Designing a nanobody against a DUF4332 domain-containing protein

The target was a DUF4332 domain-containing protein from Verrucomicrobiota: MLFFMAEKKKVDYAALESPFMRIPRMNVRAARALLDLGFKEVYQLRGRDPDSIFSDLKKIKKNPSADILNFIKIAVDFAESGDNF

The starting nanobody, numbered sequentially along its chain, was: QVQLVESGGGMVQPGGSLRLSCAASGFTSDDYISSWVRRAPGKGPEWVSYILSNGNFILYADSVKGRFTISRDNAKNTLYLQMNSLKPEDTALYYCARRRFRPYRKKYWGQGTQVTVSS

Predicted starting complex, target first:
């Protein structure tokens, strides 16, 4: 029963276990993007401009998904929400 | 003047439903992220749902997924949260919020509307 196996995508455990995955329904590719940009903790997103973060991502990745920008916007807002509530 | 005003809260029994509204006024036609956030007694804020300005990107907290629905009526400049199958743990003060990052960062909050789920 070795008909054909599609190549399995590698599981990115570092991204899945990152602090960014504590953001509800966070996309693992967006968490990976934040890690690749040198972010380590959610609080480091405070005060950052999501479009600027996405611009930096474009410098290190070709044609990143536009959905990553949407998740970055959510992540920055989430990081800042507890401070003024 | 910029304003967000929540309404639709109240008392309801477990299993019941409520529809929250958040009327926005004084906002320009900018790219906002709209959200619902709740605060239960003695607890910090808990994010409930996000909707981006184009309506095509929606997220829910796991605790409410399948029971709550966020929506928006752009003609009325109003954000909604339909809450079904309510549980006692949903008891909280519910706030709507709008977040803008450009041309400059700002976040606006409503005053909150109380939801109480009790037998």
């Amino acid at each position: 029963m070795l008909f054909f196996m599609a190549e399995k995508k590698k599981v990115d455990y570092a991204a899945l276990e990152s602090p960014f995955m504590r953001i509800p329904r966070m996309n693992v590719r967006a968490a990976r993007a934040l890690l690749d940009l040198g972010f380590k903790e959610v609080y480091q997103l405070r005060g950052r401009d999501p479009d600027s973060i996405f611009s930096d991502l474009k410098k290190i990745k070709k044609n990143p998904s536009a959905d990553i920008l949407n998740f970055i916007k959510i992540a920055v807002d989430f990081a800042e929400s507890g401070d003024n509530f | 003047q910029v304003q967000l005003v929540e309404s639709g809260g109240g008392m309801v029994q477990p299993g019941g439903s409520l529809r929250l509204s958040c009327a926005a006024s004084g906002f320009t036609s900018d790219d906002y992220i709209s959200s619902w956030v709740r605060r239960a007694p003695g607890k910090g804020p808990e994010w409930v749902s996000y909707i981006l300005s184009n309506g095509n990107f929606i997220l829910y907290a796991d605790s409410v997924k399948g029971r709550f629905t966020i929506s928006r009526d752009n003609a009325k400049n109003t954000l909604y949260l339909q809450m079904n199958s309510l549980k006692p743990e949903d008891t909280a003060l519910y706030y709507c919020a709008r977040r803008r990052f450009r041309p400059y960062r700002k976040k606006y909050w409503g005053q909150g509307t109380q939801v109480t789920v009790s037998s």

All structures and binding outcomes described here were predicted by computation rather than measured.

1. The first step replaced R with K at positions 99 and 102, and R with E at 105. These CDR3 arginines had formed salt bridges with target D77 and E80, D49 and D51, and E80, respectively. The replacements rendered the binder far less potent in prediction. Binder K99 bridged only target E80, K102 merely grazed it, and E105 found no steady partner. Charge reversal beside an acidic patch was a plausible cause, though not isolated.

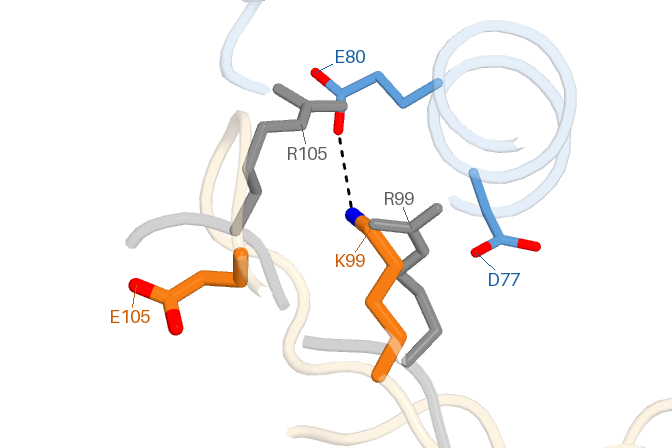
R to E at 105 and R to K at 99 near target D77 and E80, with old side chains gray, new ones orange and target residues blue. Dashes in these pictures mark polar contacts in a single prediction; some don't hold up in repeat predictions, and the text doesn't count them.

2. Next came D to Y at position 31, Y to T at 50 and F to L at 57. The old residues had contacted target K73, I74 and D77, and N70 and F71, respectively. With these in place, the binder was predicted to fall far short of the starting design. It could not be placed reliably, perhaps because a salt bridge and aromatic packing were removed together.

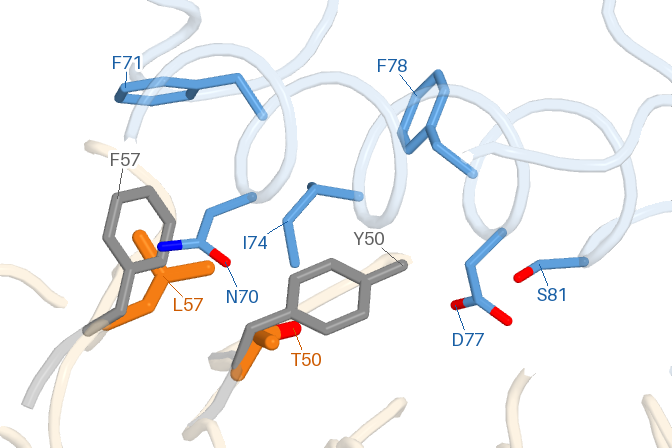
F to L at 57 and Y to T at 50, overlaid near target F71, I74 and D77.

3. The replacements were L to G at position 52, F to R at 101, R to G at 102 and R to K at 105. Binder L52 had touched target N70, F101 had nestled among target P50, K73, V76 and D77, and the arginines had paired with acids. The set was a major setback for predicted binding. No dependable arrangement emerged, possibly reflecting lost hydrophobic packing.

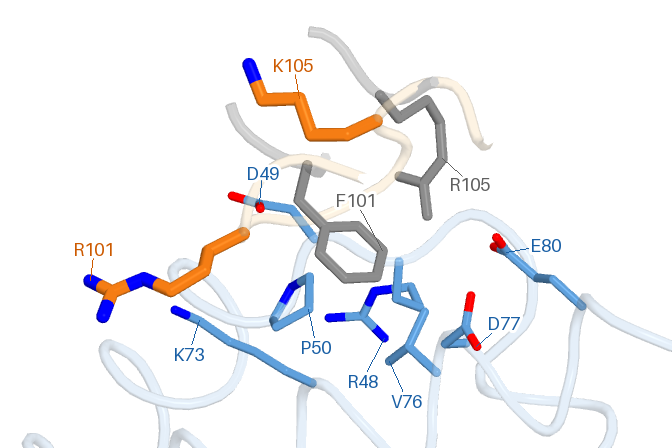
F to R at 101 and R to K at 105, overlaid near target P50, V76 and E80.

4. The same contact residues were changed differently: L to H at position 52, F to V at 101, R to F at 102 and R to H at 105. When these were introduced, modelled binding was greatly weakened. The binding geometry was uncertain; a shorter side chain at 101 and less positive charge may both have contributed.

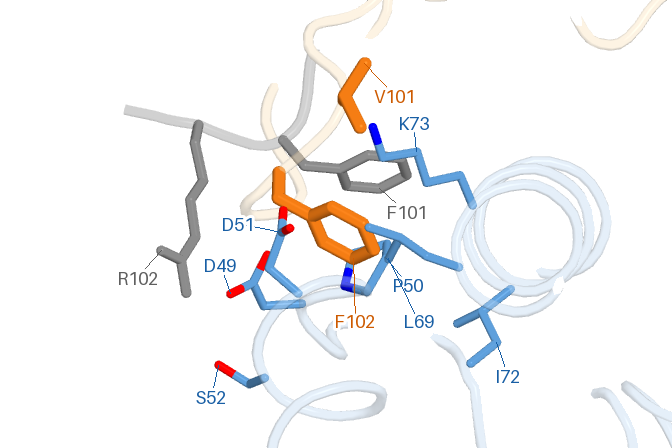
F to V at 101 and R to F at 102, overlaid near target D49, P50 and D51.

5. F to Y at position 101 added a hydroxyl to the ring lying against target P50, K73, V76 and D77. This binder was predicted to engage less tightly than the starting design. The tyrosine still touched target P50 and hydrogen-bonded to the K73 backbone, but lost the other packing. The site apparently preferred a wholly nonpolar ring.

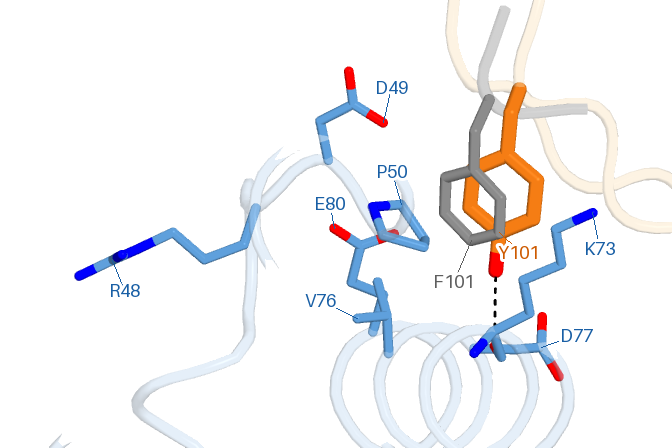
F to Y at 101 near target P50, K73 and V76.

6. D to K at position 31 reversed the charge of a residue paired with target K73. The replacement strongly disfavored computed binding. No trustworthy complex resulted, probably because attraction had become repulsion.

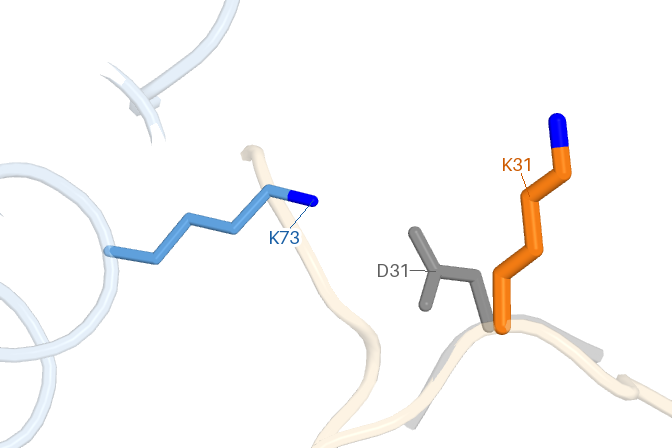
D to K at 31, overlaid near target K73.

7. This step combined L to T at position 52, F to S at 57, F to Y at 101 and R to Y at 102. The first pair had covered target N70 and F71, the second the region around target P50. Together they rendered the binder far less potent in prediction. Its placement was unresolved, plausibly through lost packing and salt bridges.

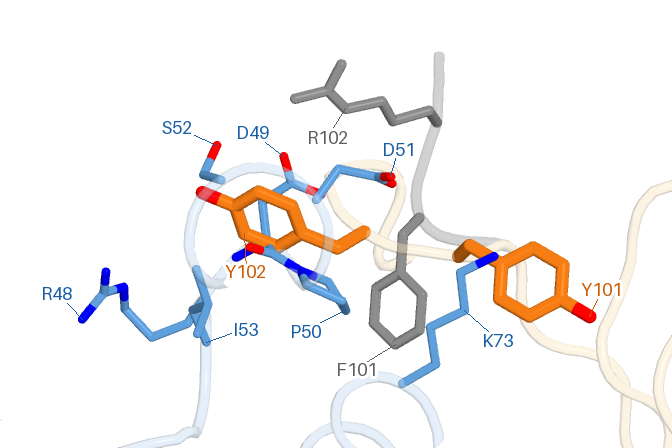
F to Y at 101 and R to Y at 102, overlaid near target D49, P50 and D51.

8. R to I at position 105 replaced a residue that had bridged to target E80 and hydrogen-bonded to the G47 and R48 backbone. With it in place, the binder was predicted to outbind the starting design, and it became the best design so far. The isoleucine rested against those same target residues, although binder R99 lost its bridge to target E80. Nonpolar packing evidently could outweigh charge pairing here.

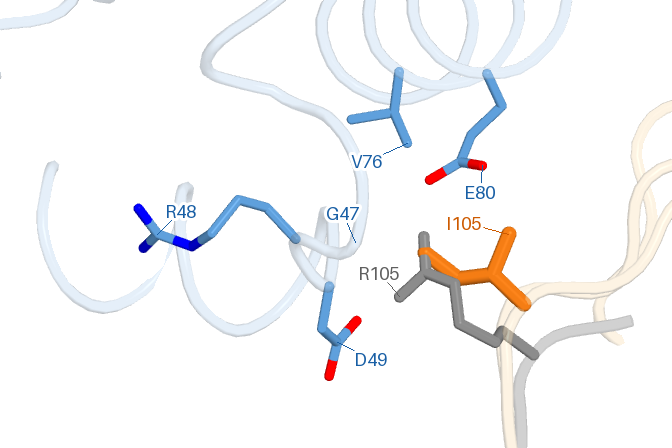
R to I at 105 near target G47, R48 and E80.

9. I to L at position 33 altered a CDR1 residue then touching target K73 and D77. It was an improvement for predicted binding and was kept. The leucine met target I74 and D77, and binder F57 also reached I74. Moving the side-chain branch probably improved the fit around this hydrophobic residue.

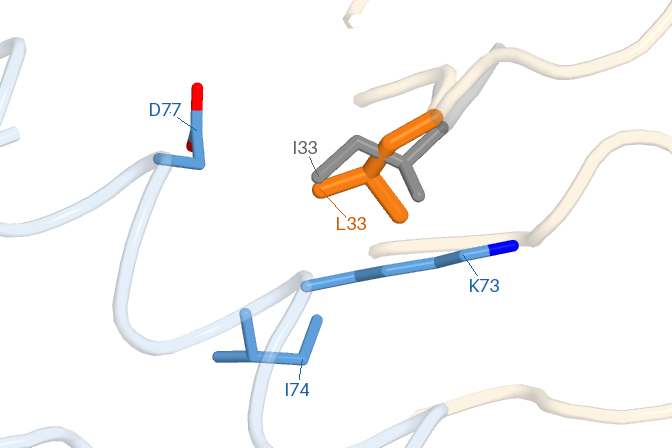
I to L at 33 near target K73, I74 and D77.

10. CDR2 received L to D at position 52, G to D at 55 and I to T at 58. Only binder L52 had made steady contact, with target N70 and K73. When these were introduced, modelled binding improved, and all were carried forward. Both aspartates hydrogen-bonded to target N70, and binder D52 formed a salt bridge with target K73, while T58 had no steady partner. The polar pairings probably helped, though no replacement was tested alone.

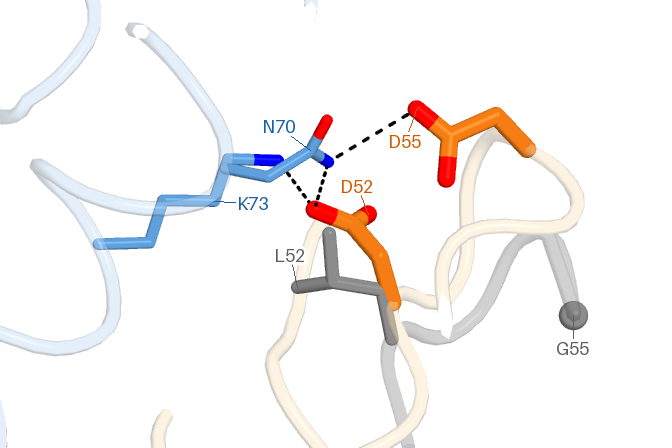
L to D at 52 and G to D at 55 near target N70 and K73.

11. Next were N to D at position 54, R to G at 100 and F to Y at 101. Binder N54 had grazed target K73, R100 had lacked steady contact, and F101 had lain against target P50, K73 and V76. The variant was predicted to engage far less tightly than the best design so far. Its orientation was uncertain. Tyrosine had already been unfavorable alone, and glycine may have loosened the loop.

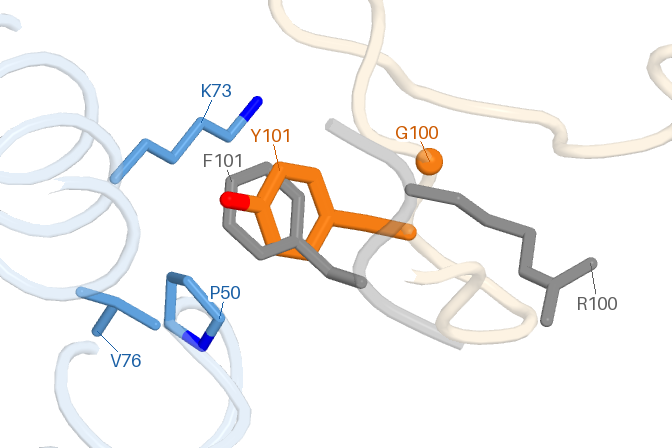
F to Y at 101 and R to G at 100, overlaid near target P50, K73 and V76.

12. The replacements were Y to L at position 50, F to Y at 57 and L to M at 59. The old residues had together covered target F71, I74 and their surroundings, with binder Y50 hydrogen-bonding to target D77. The set strongly disfavored computed binding. Each new residue touched target I74, but their contacts with N70, F71 and D77 disappeared, as did framework bonds to target R25. Packing around I74 apparently could not compensate.

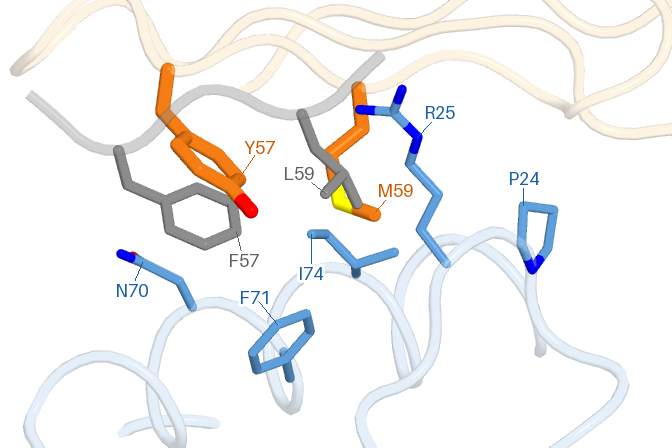
L to M at 59 and F to Y at 57 near target R25, F71 and I74.

13. This step made D to P at position 31, F to Y at 57 and R to A at 99. Binder D31 and R99 had bridged to target K73 and D77, while F57 had touched target N70, F71 and I74. The changes rendered the binder far less potent in prediction. It shifted, bringing its Y57 against target K9, perhaps because the anchoring salt bridges were gone.

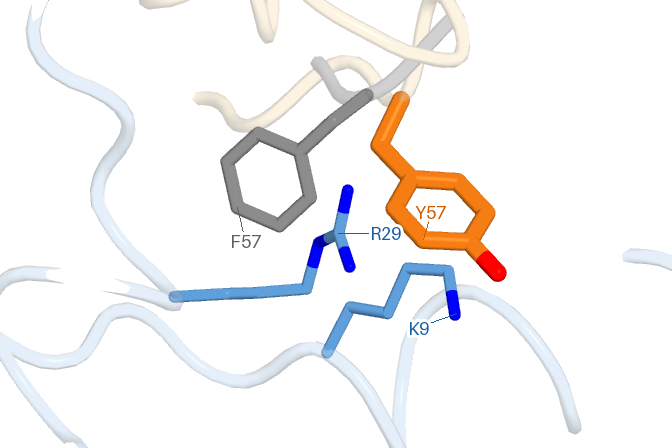
F to Y at 57 near target K9 and R29, with the old binder overlaid on the new pose.

14. D to L at position 52, N to D at 54 and F to R at 101 all altered residues bordering target K73. With these in place, the binder was predicted to greatly underperform the best design so far. No reliable complex emerged. Removing a salt bridge while putting charge into a nonpolar site was a likely explanation.

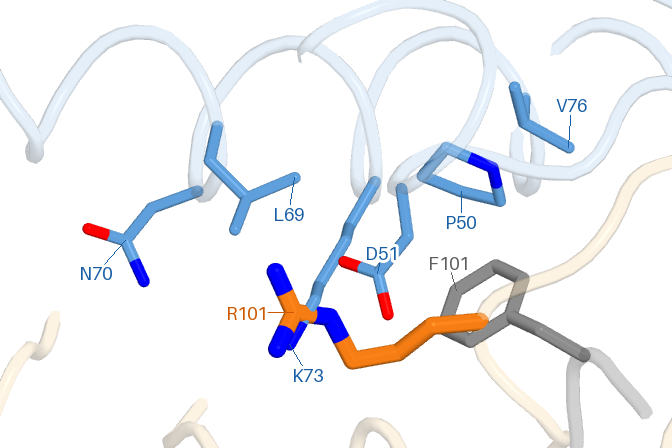
F to R at 101, overlaid near target P50, K73 and V76.

15. Next came L to N at position 33, D to S at 52, L to Q at 59 and K to Y at 107. The leucines' partners had included target I74 and F71, and the charged residues had bridged to target K73 and D77. The combination was a large setback for predicted binding. The binder found no convincing placement, possibly from losing packing and charge pairing together.

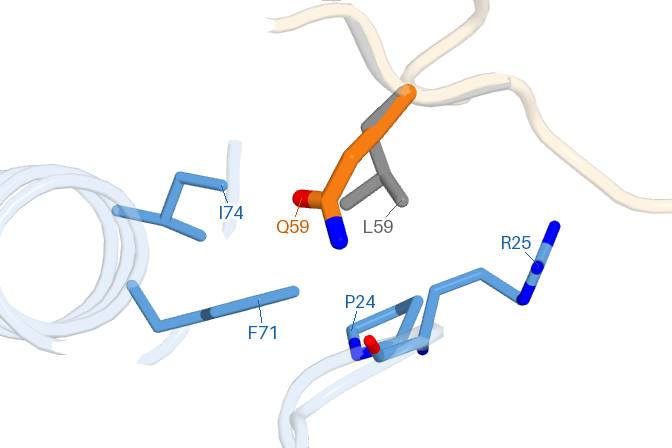
L to Q at 59, overlaid near target R25, F71 and I74.

16. The replacements were N to K at position 54, R to D at 100, R to K at 102 and Y to K at 104. Binder R102 had bridged to target D49 and D51; the others had made little or no contact. When these were introduced, modelled binding improved, and all were kept. Binder K102 preserved both bridges, and I105 regained a contact with target G47 lost in step 9. These small differences did not clearly explain the gain.

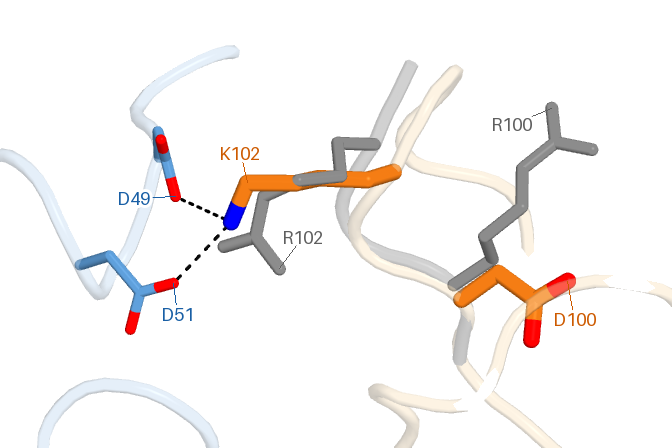
R to K at 102 and R to D at 100, with target D49 and D51.

17. This step combined L to N at position 33, D to N at 52 and F to L at 57, which together had contacted target N70, F71, K73 and I74. The variant was predicted to engage far less tightly than the best design so far. Its contacts could not be assigned, but reduced hydrophobic surface and a neutralized acid were plausible causes.

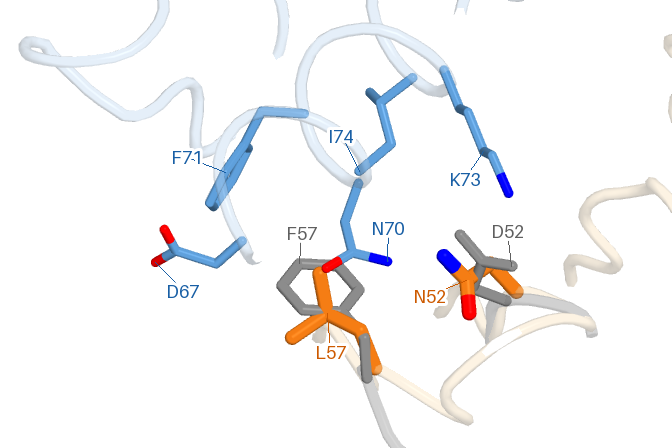
F to L at 57 and D to N at 52, overlaid near target N70, F71 and K73.

18. Next were Y to S at position 50, D to H at 52, K to W at 54 and F to E at 101. Binder K54 had only brushed target K73, while the others had lined the target helix from N70 to D77. The set strongly disfavored computed binding. No dependable geometry resulted, perhaps because aromatic packing and a salt bridge were both removed.

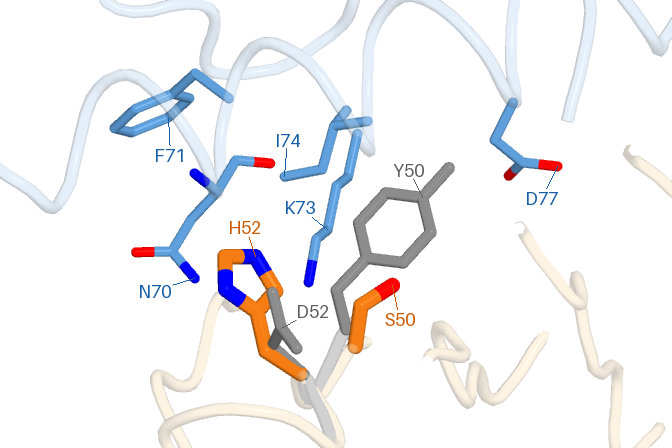
D to H at 52 and Y to S at 50, overlaid near target N70, K73 and D77.

19. N to S at position 56 changed a residue without steady target contact. It rendered the binder neither appreciably more nor less potent in prediction and was not kept. Serine also lacked a partner, which probably explained the indifference.

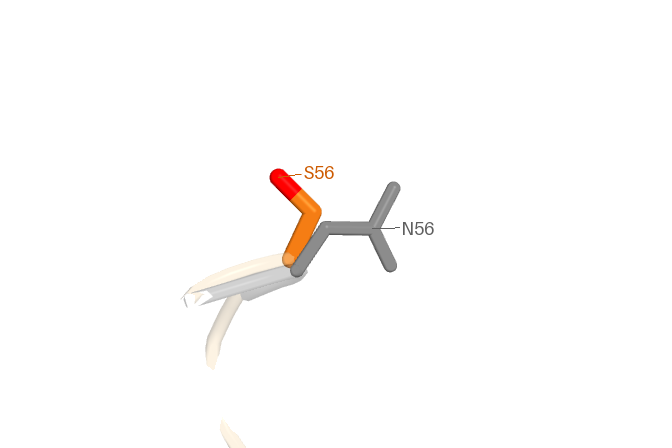
N to S at 56, with no target residue close enough to draw.

The best design overall came from step 16, incorporated steps 8, 9 and 10, and was predicted to bind far better than the start, with a confidently modelled interface: QVQLVESGGGMVQPGGSLRLSCAASGFTSDDYLSSWVRRAPGKGPEWVSYIDSKDNFTLYADSVKGRFTISRDNAKNTLYLQMNSLKPEDTALYYCARRDFKPKIKKYWGQGTQVTVSS

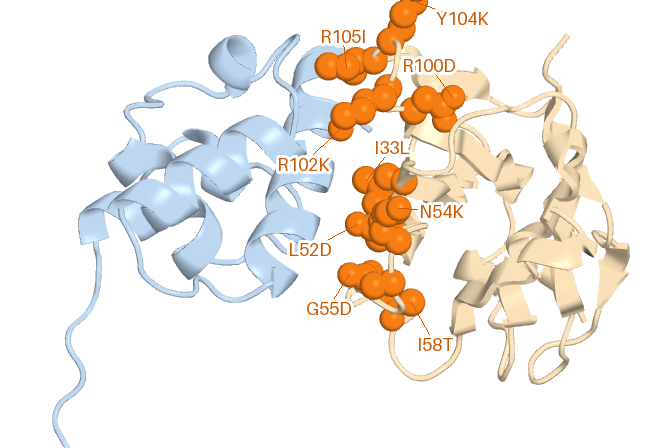
The final complex, with the target pale blue, the binder pale orange and side chains differing from the start as orange spheres.

The predictions favored a binder that covered the target helix around F71 and I74 with hydrophobic side chains: leucine at positions 33 and 59, phenylalanine at 57, and a tyrosine at 50 that also hydrogen-bonded to target D77. Single replacements supported leucine over isoleucine at 33, phenylalanine over tyrosine at 101, and isoleucine over arginine at 105.

Around this packing, they favored complementary polar groups: binder D31 and D52 for target K73, binder D52 and D55 for target N70, binder R99 and K107 for target D77, and lysine or arginine at 102 for target D49 and D51. They disfavored lysine at 31, polar or charged residues at 101, and combinations that stripped away aromatic rings or salt bridges, although those combinations left each replacement's share uncertain.